# Ribonuclease 3 minibinder: substitutions and their predicted effects

The target is ribonuclease 3 from Acholeplasmataceae, possibly a single domain of it.

Target sequence: MKINELFKKIGIEPKNVDLYLQALTHSSYAHENKTNDYERLEFLGDAVIQIIISTYMFKNDDWDQGTLTKKRAQAVREEALFLFADKIDLASYMLLGNGEQDAKQSMIADAYEALYAAIYLDLGIEKCFEVFERITLPYLPLVENLKDYKTKLQELIQVERKSLFYKTYRTGGPSHRPIFKSEVLLEGEIILGSGTGHSTKEAEQNAAKEALSKVVEDDQND

Starting binder, the first parent sequence: MNFEDMTEEEYEEFIEFFKNEENRELVKKIIDKLNPEEILKFFEFFIVLLAFAKKIGNEEDYELLEELAFYAIVKYVEKLEEEENQ

Predicted complex (target, then binder):
């Protein structure tokens, strides 16, 4: 079975293969084949992987509660989970319905969380730590290269004790691929930047990205 | 504990208890005195609550429960390391 290649990659000997098949099953496939999908596992997996990463950071970094909370949030965001999943080619093992040609980034991130839930339920938390060290930890440093423009902009503007507001709205696109526009405003009045995306979050990040490029350029004119 | 067996009523009773800071501190003190196997059972219980809080979208409950789960797993690891050093 193709899934046995995944088990070798992540370094486990499964007791209940069906848990892992469920973790890799998108709702489109589950509906067509009357099986369980990863949705029920992803919430458990979110909790498991977040705590594992937090435990690692606690043991290996100087920390305070606020800093640790921010580092945990960055490491478990969708882009980070997708990065980790890509390193093991997780998408190639996913079960999609006939109407789904390719897994989206969000589906792959959700499946990665569900995979940890399956490991937890099947083999326990100690095995989850072992798998983490094998397939997640080596790539944790790359998370810092992922851009979180909203956070960076907020930190920069907060030095001046000013506020930001994101005005985000749908501008078009079909219901299954909407297009959003976001404008980030300084103190509700001055547009610092704008952006678009296929989600409100993506549009807001792109608006913040544009705003940051302008602010950084002004600082460098000295 | 099987995360699929918890009812909304059971969840609300547990979260009401943990919303009280004195109760959270008491639970942490209890965990401090437990052996690793007992701590792991508390961790498993908190993970089930976290999954439920995430499912219903209650971010405040989630953050509160995350603190408890984190405390438990950190203590679990610390006590395992103490046993290895003996």
């Amino acid at each position: 079975m193709k899934i046995n290649e995944l088990f070798k990659k992540i370094g486990i000997e499964p007791k209940n293969v069906d848990l892992y098949l469920q973790a890799l099953t998108h709702s489109s496939y589950a509906h067509e084949n009357k099986t369980n999908d990863y949705e029920r596992l992803e919430f458990l997996g979110d909790a498991v992987i977040q705590i594992i990463i937090s435990t690692y950071m606690f043991k290996n970094d100087d920390w305070d509660q606020g800093t640790l909370t921010k580092k945990r949030a960055q490491a478990v965001r969708e882009e980070a989970l997708f990065l980790f999943a890509d390193k093991i080619d997780l998408a190639s093992y996913m079960l999609l319905g006939n109407g789904e040609q390719d897994a989206k980034q969000s589906m792959i991130a959700d499946a990665y969380e569900a995979l940890y839930a399956a490991i937890y339920l099947d083999l326990g938390i100690e095995k989850c730590f072992e798998v983490f060290e094998r397939i997640t930890l080596p790539y944790l440093p790359l998370v810092e290269n992922l851009k979180d423009y909203k956070t960076k902009l907020q930190e920069l503007i907060q030095v001046e004790r000013k506020s930001l507001f994101y005005k985000t709205y749908r501008t078009g696109g079909p219901s299954h691929r909407p297009i959003f526009k976001s404008e980030v405003l300084l103190e509700g009045e001055i547009i610092l930047g704008s952006g678009t995306g296929h989600s409100t979050k993506e549009a807001e990040q792109n608006a913040a990205k544009e705003a940051l490029s302008k602010v950084v350029e002004d600082d460098q004119n000295d | 504990m099987n995360f699929e067996d918890m009812t909304e009523e059971e969840y609300e009773e547990f979260i009401e208890f943990f919303k009280n800071e004195e109760n959270r501190e008491l639970v942490k003190k209890i965990i401090d005195k437990l052996n690793p196997e007992e701590i792991l059972k508390f961790f498993e219980f908190f993970i089930v609550l976290l999954a439920f809080a995430k499912k219903i979208g209650n971010e405040e409950d989630y953050e509160l429960l995350e603190e408890l789960a984190f405390y438990a797993i950190v203590k679990y690891v610390e006590k395992l390391e103490e046993e290895e050093n003996q």

Nothing here has been measured in a laboratory; the structures and every effect on binding are computed by a model.

## Tyr76Leu

Tyr76 sits on helix 4 of the binder, where it hydrogen-bonds to the target's Glu126 and rests against it. The candidate replaces it with leucine, which is greasy and cannot hydrogen-bond through its side chain. Is the effect of Tyr76Leu on affinity positive, negative, or null?

Prediction: Negative, by a plain margin. The model no longer settles on a placement for the binder, so Leu76 has no reliable contacts to read. A likely reason is that leucine cannot replace tyrosine's polar link to an acidic residue. The parent sequence keeps Tyr76.

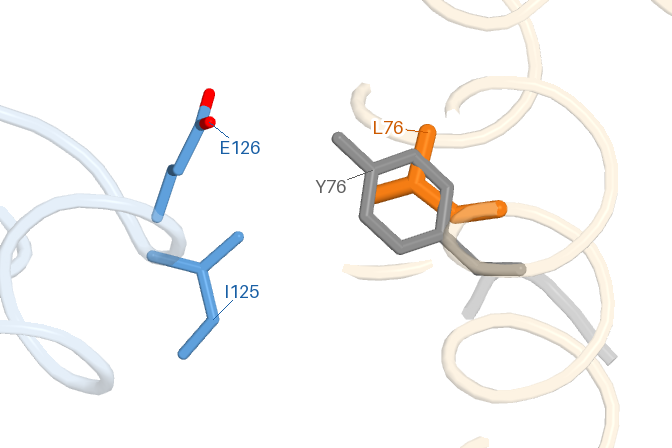
Close-up of Tyr76Leu, with the old side chain in gray, the new one in orange, and target residues Ile125 and Glu126 in blue. Each close-up shows one of several predicted models, with close polar atoms joined by dashes; the text counts only contacts that most of the models share.

## Phe3Glu

Phe3 lies in the loop at the start of the binder and presses against the target's Leu44 and Leu121. The candidate puts a negatively charged glutamate there. Describe the predicted binding consequence of the Phe3Glu variant.

Prediction: Decline, and a plain one. Again the model gives no dependable pose. Glutamate probably suits this spot poorly because a charged side chain gains little from two leucines, whereas phenylalanine can share a greasy contact with them. Phe3 stays.

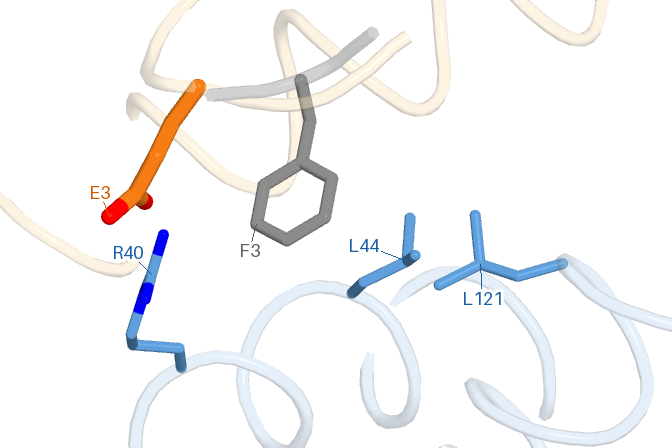
Close-up of Phe3Glu, laid onto the earlier design's pose, with target residues Arg40, Leu44 and Leu121.

## Glu66Asp

Glu66, on helix 4 of the binder, hydrogen-bonds to the target's Gln50 and packs against it. The substitution to aspartate keeps the negative charge but shortens the side chain. Does Glu66Asp cost us anything in binding to the target?

Prediction: No, it gains binding, and by a large margin. Asp66 now forms a salt bridge with the target's Arg72 instead of meeting Gln50. The whole pose shifts too. Binder Leu40 gains contact with Glu126, and binder Glu44 reaches Tyr120, partly through a backbone hydrogen bond. In exchange, Ile47 loses Leu44, Leu50 loses Ala47, and Tyr62 loses its hydrogen bond to Asp46. Pairing opposite charges may well help, though the shift makes its share hard to separate. Asp66 enters the parent sequence.

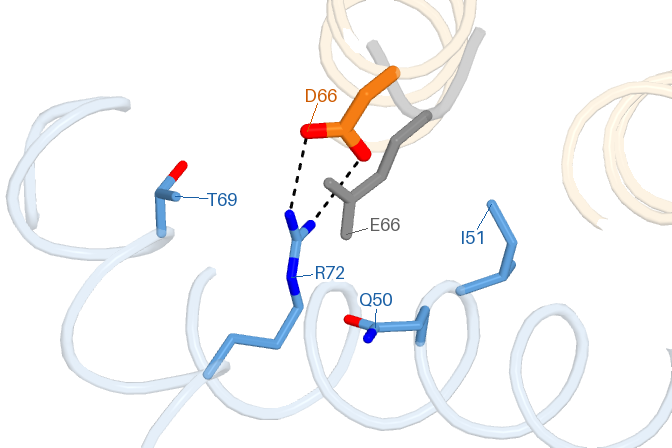
Close-up of Glu66Asp, with target residues Gln50, Ile51, Thr69 and Arg72.

## Asp66Gln

The same binder position is tried again, now starting from Asp66 and its salt bridge with the target's Arg72. Glutamine is longer and carries no charge. Will Asp66Gln let the binder engage the target more strongly?

Prediction: No, far less strongly. Gln66 hydrogen-bonds to Gln50, as Glu66 did, and the pose shifts once more. The contacts of Leu40 with Glu126 and of Glu44 with Tyr120 disappear, while Ile47 regains Leu44, Leu50 regains Ala47, and Phe43 touches Tyr120. An uncharged side chain cannot form a salt bridge with Arg72, which is the likely weakness. Both residues that meet Gln50 from this position are predicted to be much poorer than aspartate. Asp66 remains.

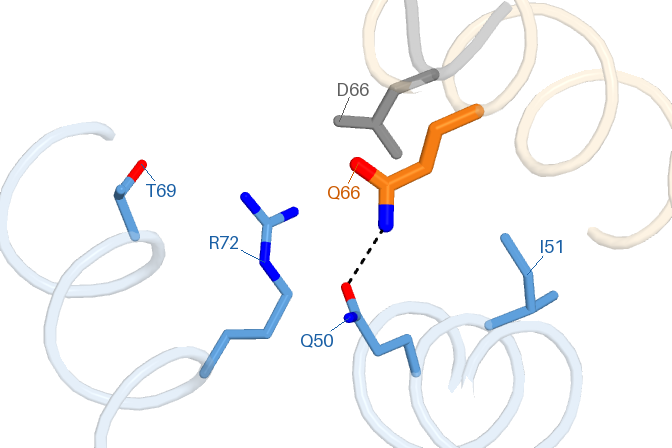
Close-up of Asp66Gln, with target residues Gln50, Ile51, Thr69 and Arg72.

## Lys55Glu

Lys55, on helix 3 of the binder, packs against the target's Phe43. The candidate reverses its charge with glutamate. Is the effect of Lys55Glu on affinity positive, negative, or null?

Prediction: Null. Glu55 still packs against Phe43 and adds a salt bridge with the target's Arg40. That sounds like a gain, but the binder's Glu4 already pairs with Arg40, so a second acid may add little. The parent sequence keeps Lys55.

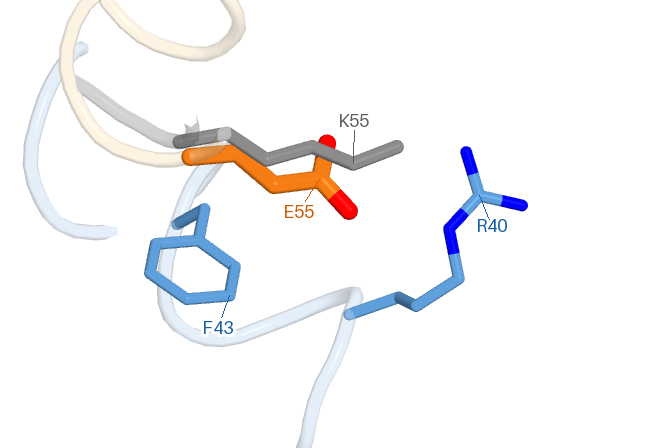
Close-up of Lys55Glu, with target residues Arg40 and Phe43.

## Glu44Phe

Glu44 is on helix 3 of the binder. Its backbone hydrogen-bonds to the target's Tyr120, and the residue packs against Tyr120 and Ile125. The candidate swaps its acidic side chain for a bulky aromatic ring. Describe the predicted binding consequence of the Glu44Phe variant.

Prediction: Decline, and a steep one. The model loses confidence in how the binder sits. Greasy neighbors might seem to invite phenylalanine, but its rigid bulk may not fit the space that glutamate occupies. Glu44 stays.

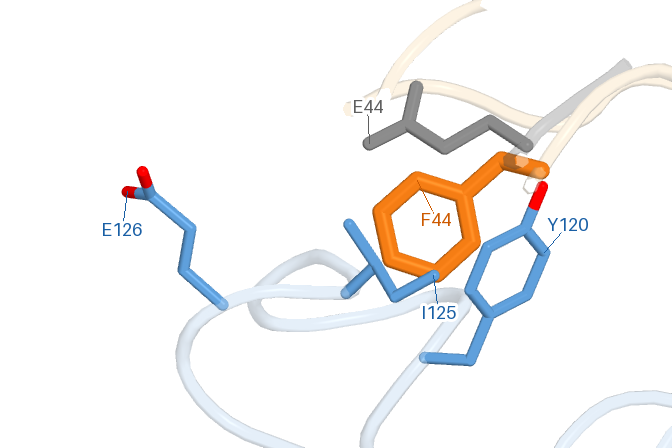
Close-up of Glu44Phe, laid onto the earlier design's pose, with target residues Tyr120, Ile125 and Glu126.

## Phe70Val

Phe70, on helix 4 of the binder, packs against the target's Phe58, Gln65 and Leu68. Valine is also greasy, but much smaller and without a ring. Does Phe70Val cost us anything in binding to the target?

Prediction: Yes, binding is lost, by a plain margin. Val70 makes only faint contact with Leu68 and Arg72. Elsewhere, Glu44 loses its hydrogen bond to Tyr120 and its contact with Ile125, and Leu50 loses Ile51, while Ile47 gains Leu44. Valine is probably too small to fill the space the ring occupied. Phe70 is retained.

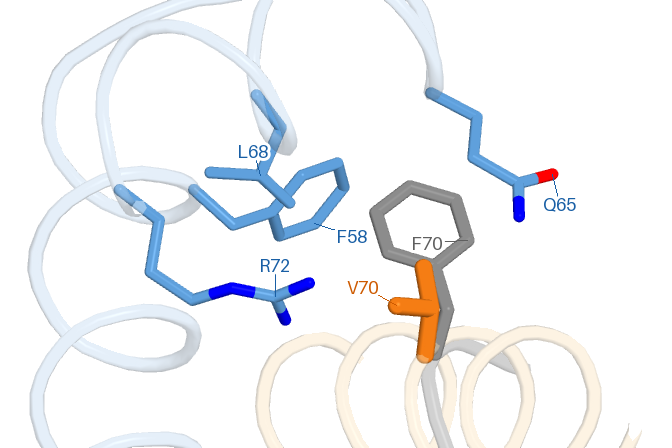
Close-up of Phe70Val, with target residues Phe58, Gln65, Leu68 and Arg72.

## Glu44Trp

Binder position 44 returns, with Glu44 still beside the target's Tyr120 and Ile125 and bonded to Tyr120 through its backbone. This time the replacement is tryptophan, the largest side chain of all. Will Glu44Trp let the binder engage the target more strongly?

Prediction: No, far less strongly. No trustworthy placement emerges, just as with phenylalanine. Two large aromatics now share the same predicted fate, which fits the idea that the site lacks room for them. Glu44 stays.

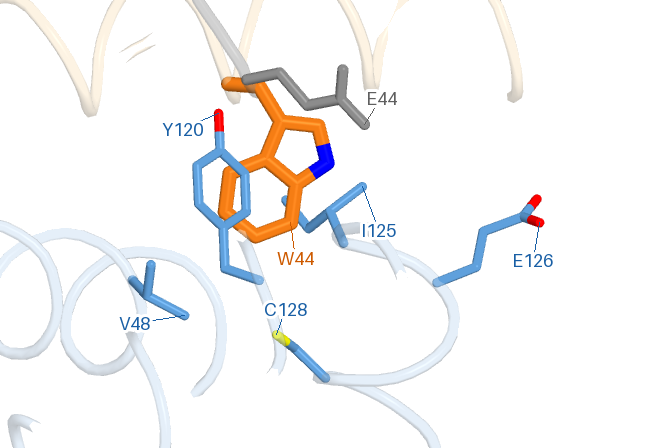
Close-up of Glu44Trp, laid onto the earlier design's pose, with target residues Val48, Tyr120, Ile125, Glu126 and Cys128.

## Lys54Ala

Lys54, on helix 3 of the binder, forms a salt bridge with the target's Asp46 and packs against Phe43. Alanine cuts the side chain back to a single carbon. Is the effect of Lys54Ala on affinity positive, negative, or null?

Prediction: Negative, and strongly so. The modelled complex loses its well-defined pose. Alanine has neither the charge to pair with Asp46 nor the length to cover Phe43, so both interactions are probably missed. Lys54 remains.

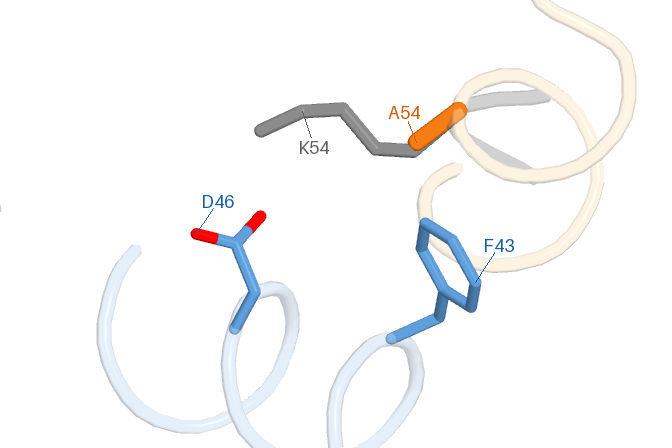
Close-up of Lys54Ala, laid onto the earlier design's pose, with target residues Phe43 and Asp46.

## Leu80Glu

Leu80 lies on helix 4 of the binder and has no steady contact with the target. The candidate exchanges this greasy residue for a charged one. Describe the predicted binding consequence of the Leu80Glu variant.

Prediction: Improvement, of plain size. Glu80 makes no steady contact with the target either, so the contacts do not explain the gain. Glu80 joins Asp66 in the parent sequence.

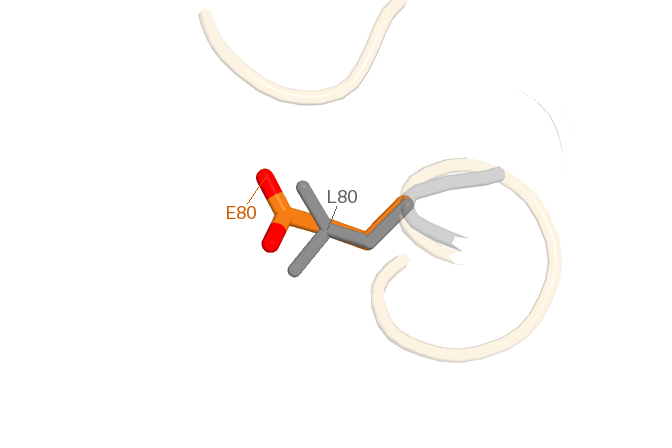
Close-up of Leu80Glu, with no target residue close enough to be drawn.

## Met1Asp

Met1, at the very start of the binder, has no lasting contact with the target. The substitution makes it a negatively charged aspartate. Does Met1Asp cost us anything in binding to the target?

Prediction: Yes, much of the binding is lost. Asp1 does not touch the target, and Phe43 and Ile47 of the binder even gain contact with Ile125. Nothing in these contacts accounts for the loss. Met1 is kept.

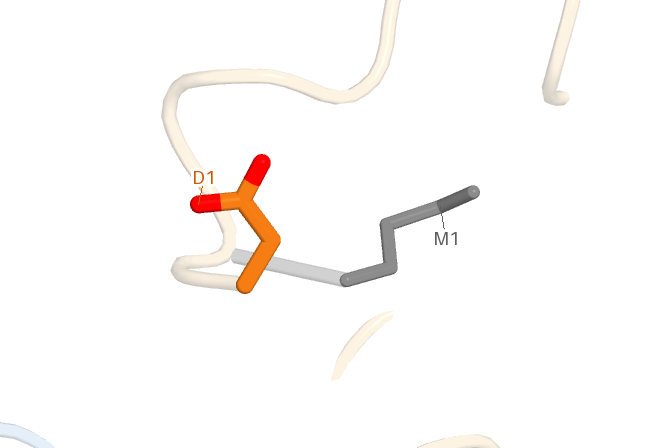
Close-up of Met1Asp, with no target residue close enough to be drawn.

## Tyr71His

Tyr71 is on helix 4 of the binder, away from any steady target contact. Histidine is a smaller, more polar ring. Will Tyr71His let the binder engage the target more strongly?

Prediction: No, about as strongly. His71 also stays clear of the target. The one change is that the binder's Glu67 no longer packs against Gln65, a loss that seems to matter little here. The parent sequence keeps Tyr71.

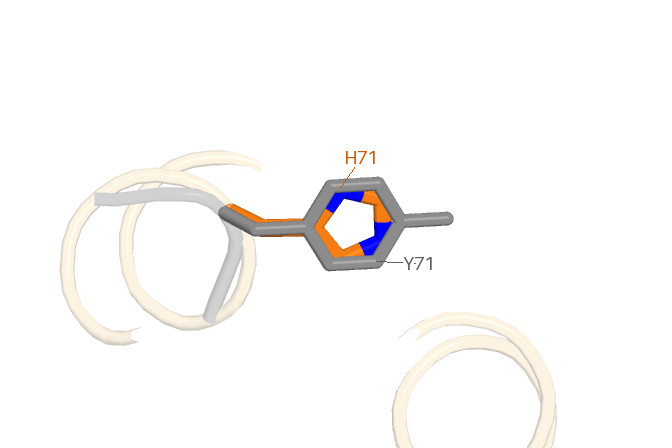
Close-up of Tyr71His, with no target residue close enough to be drawn.

## Ile47Trp

Ile47, on helix 3 of the binder, packs against four target residues: Ala47, Val48, Ile51 and Tyr120. The candidate keeps the position greasy but makes it far larger. Is the effect of Ile47Trp on affinity positive, negative, or null?

Prediction: Negative, by a large margin. The model cannot place this variant with confidence. With so many neighbors already close, tryptophan is probably too big. Ile47 stays.

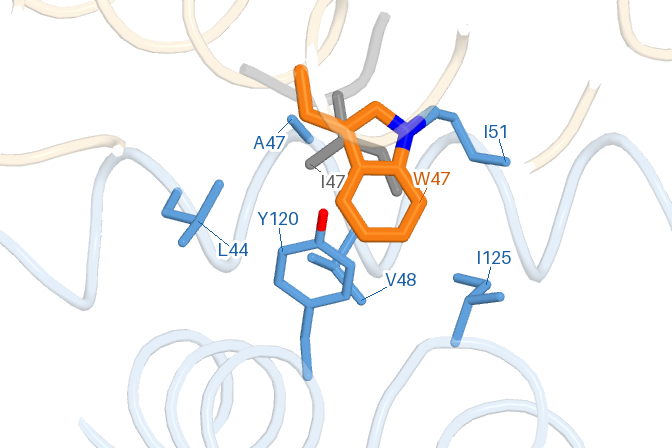
Close-up of Ile47Trp, with target residues Leu44, Ala47, Val48, Ile51, Tyr120 and Ile125.

## Phe43Leu

Phe43, on helix 3 of the binder, packs against the target's Ile51. Leucine is smaller and has no ring, but is still greasy. Describe the predicted binding consequence of the Phe43Leu variant.

Prediction: None. Leu43 keeps the contact with Ile51, although the salt bridge between the binder's Glu4 and the target's Arg40 drops out. Either greasy side chain seems able to serve against isoleucine. Phe43 remains in the parent sequence.

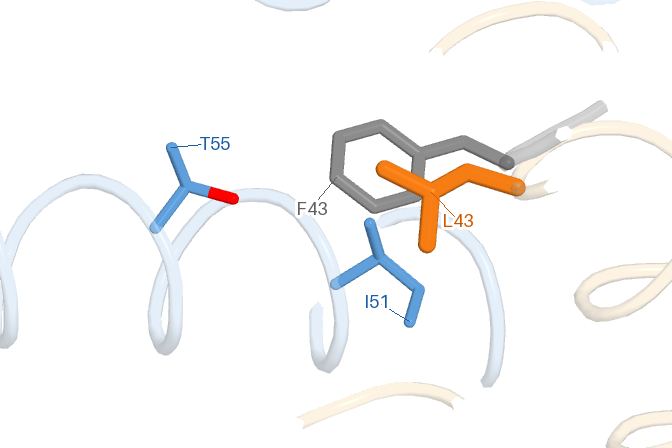
Close-up of Phe43Leu, with target residues Ile51 and Thr55.

## Ile47Arg

Position 47 of the binder comes up again, with Ile47 set among the target's Ala47, Val48, Ile51 and Tyr120. Arginine is long and positively charged. Does Ile47Arg cost us anything in binding to the target?

Prediction: Yes, a great deal of binding is lost. The pose becomes uncertain, as it did with tryptophan. A charged side chain is likely to be a poor match for these mostly greasy neighbors. Ile47 stays.

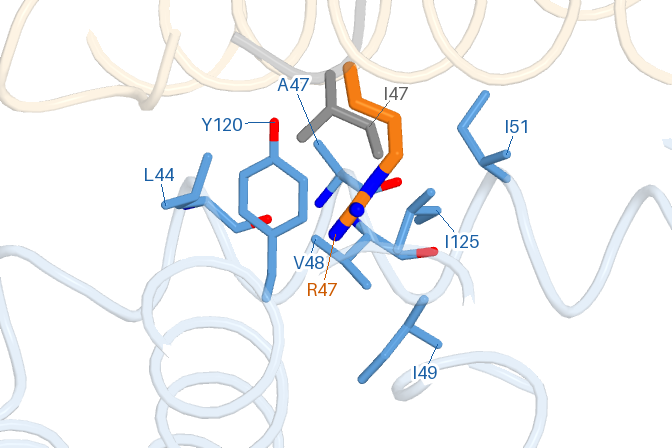
Close-up of Ile47Arg, laid onto the earlier design's pose, with target residues Leu44, Ala47, Val48, Ile49, Ile51, Tyr120 and Ile125.

## The final parent sequence

The best design carries two substitutions, Glu66Asp and Leu80Glu, and is predicted to bind far better than the starting binder.

Final binder: MNFEDMTEEEYEEFIEFFKNEENRELVKKIIDKLNPEEILKFFEFFIVLLAFAKKIGNEEDYELLDELAFYAIVKYVEKEEEEENQ

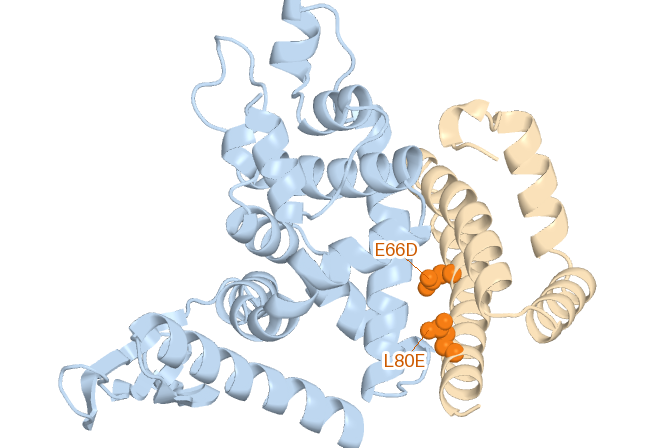
The whole final complex, with the target in pale blue, the binder in pale orange, and the side chains that differ from the start, Asp66 and Glu80, as orange spheres.

## What this target wants from a binder

The predictions favor a greasy center flanked by well-matched charges. At binder position 47, a mid-sized greasy residue such as isoleucine suits the target's Ala47, Val48, Ile51 and Tyr120; very large or charged replacements are best avoided. Position 70 favors a full-sized aromatic against Phe58, Gln65 and Leu68, since valine falls short. Position 43 is more forgiving, and phenylalanine or leucine serves about equally.

Among the charges, position 66 favors aspartate, which reaches Arg72; glutamate and glutamine meet Gln50 instead and fare much worse. Position 54 favors lysine, facing Asp46 and Phe43. Position 44 favors glutamate over large aromatics beside Tyr120 and Ile125. Position 55 accepts either charge.

Phe3 and Tyr76 also look worth keeping, but each was tested with only one replacement, and before the pose shifted. Positions 1 and 80 carry a caution: residues that do not touch the target can still change the prediction, for reasons the contacts do not show.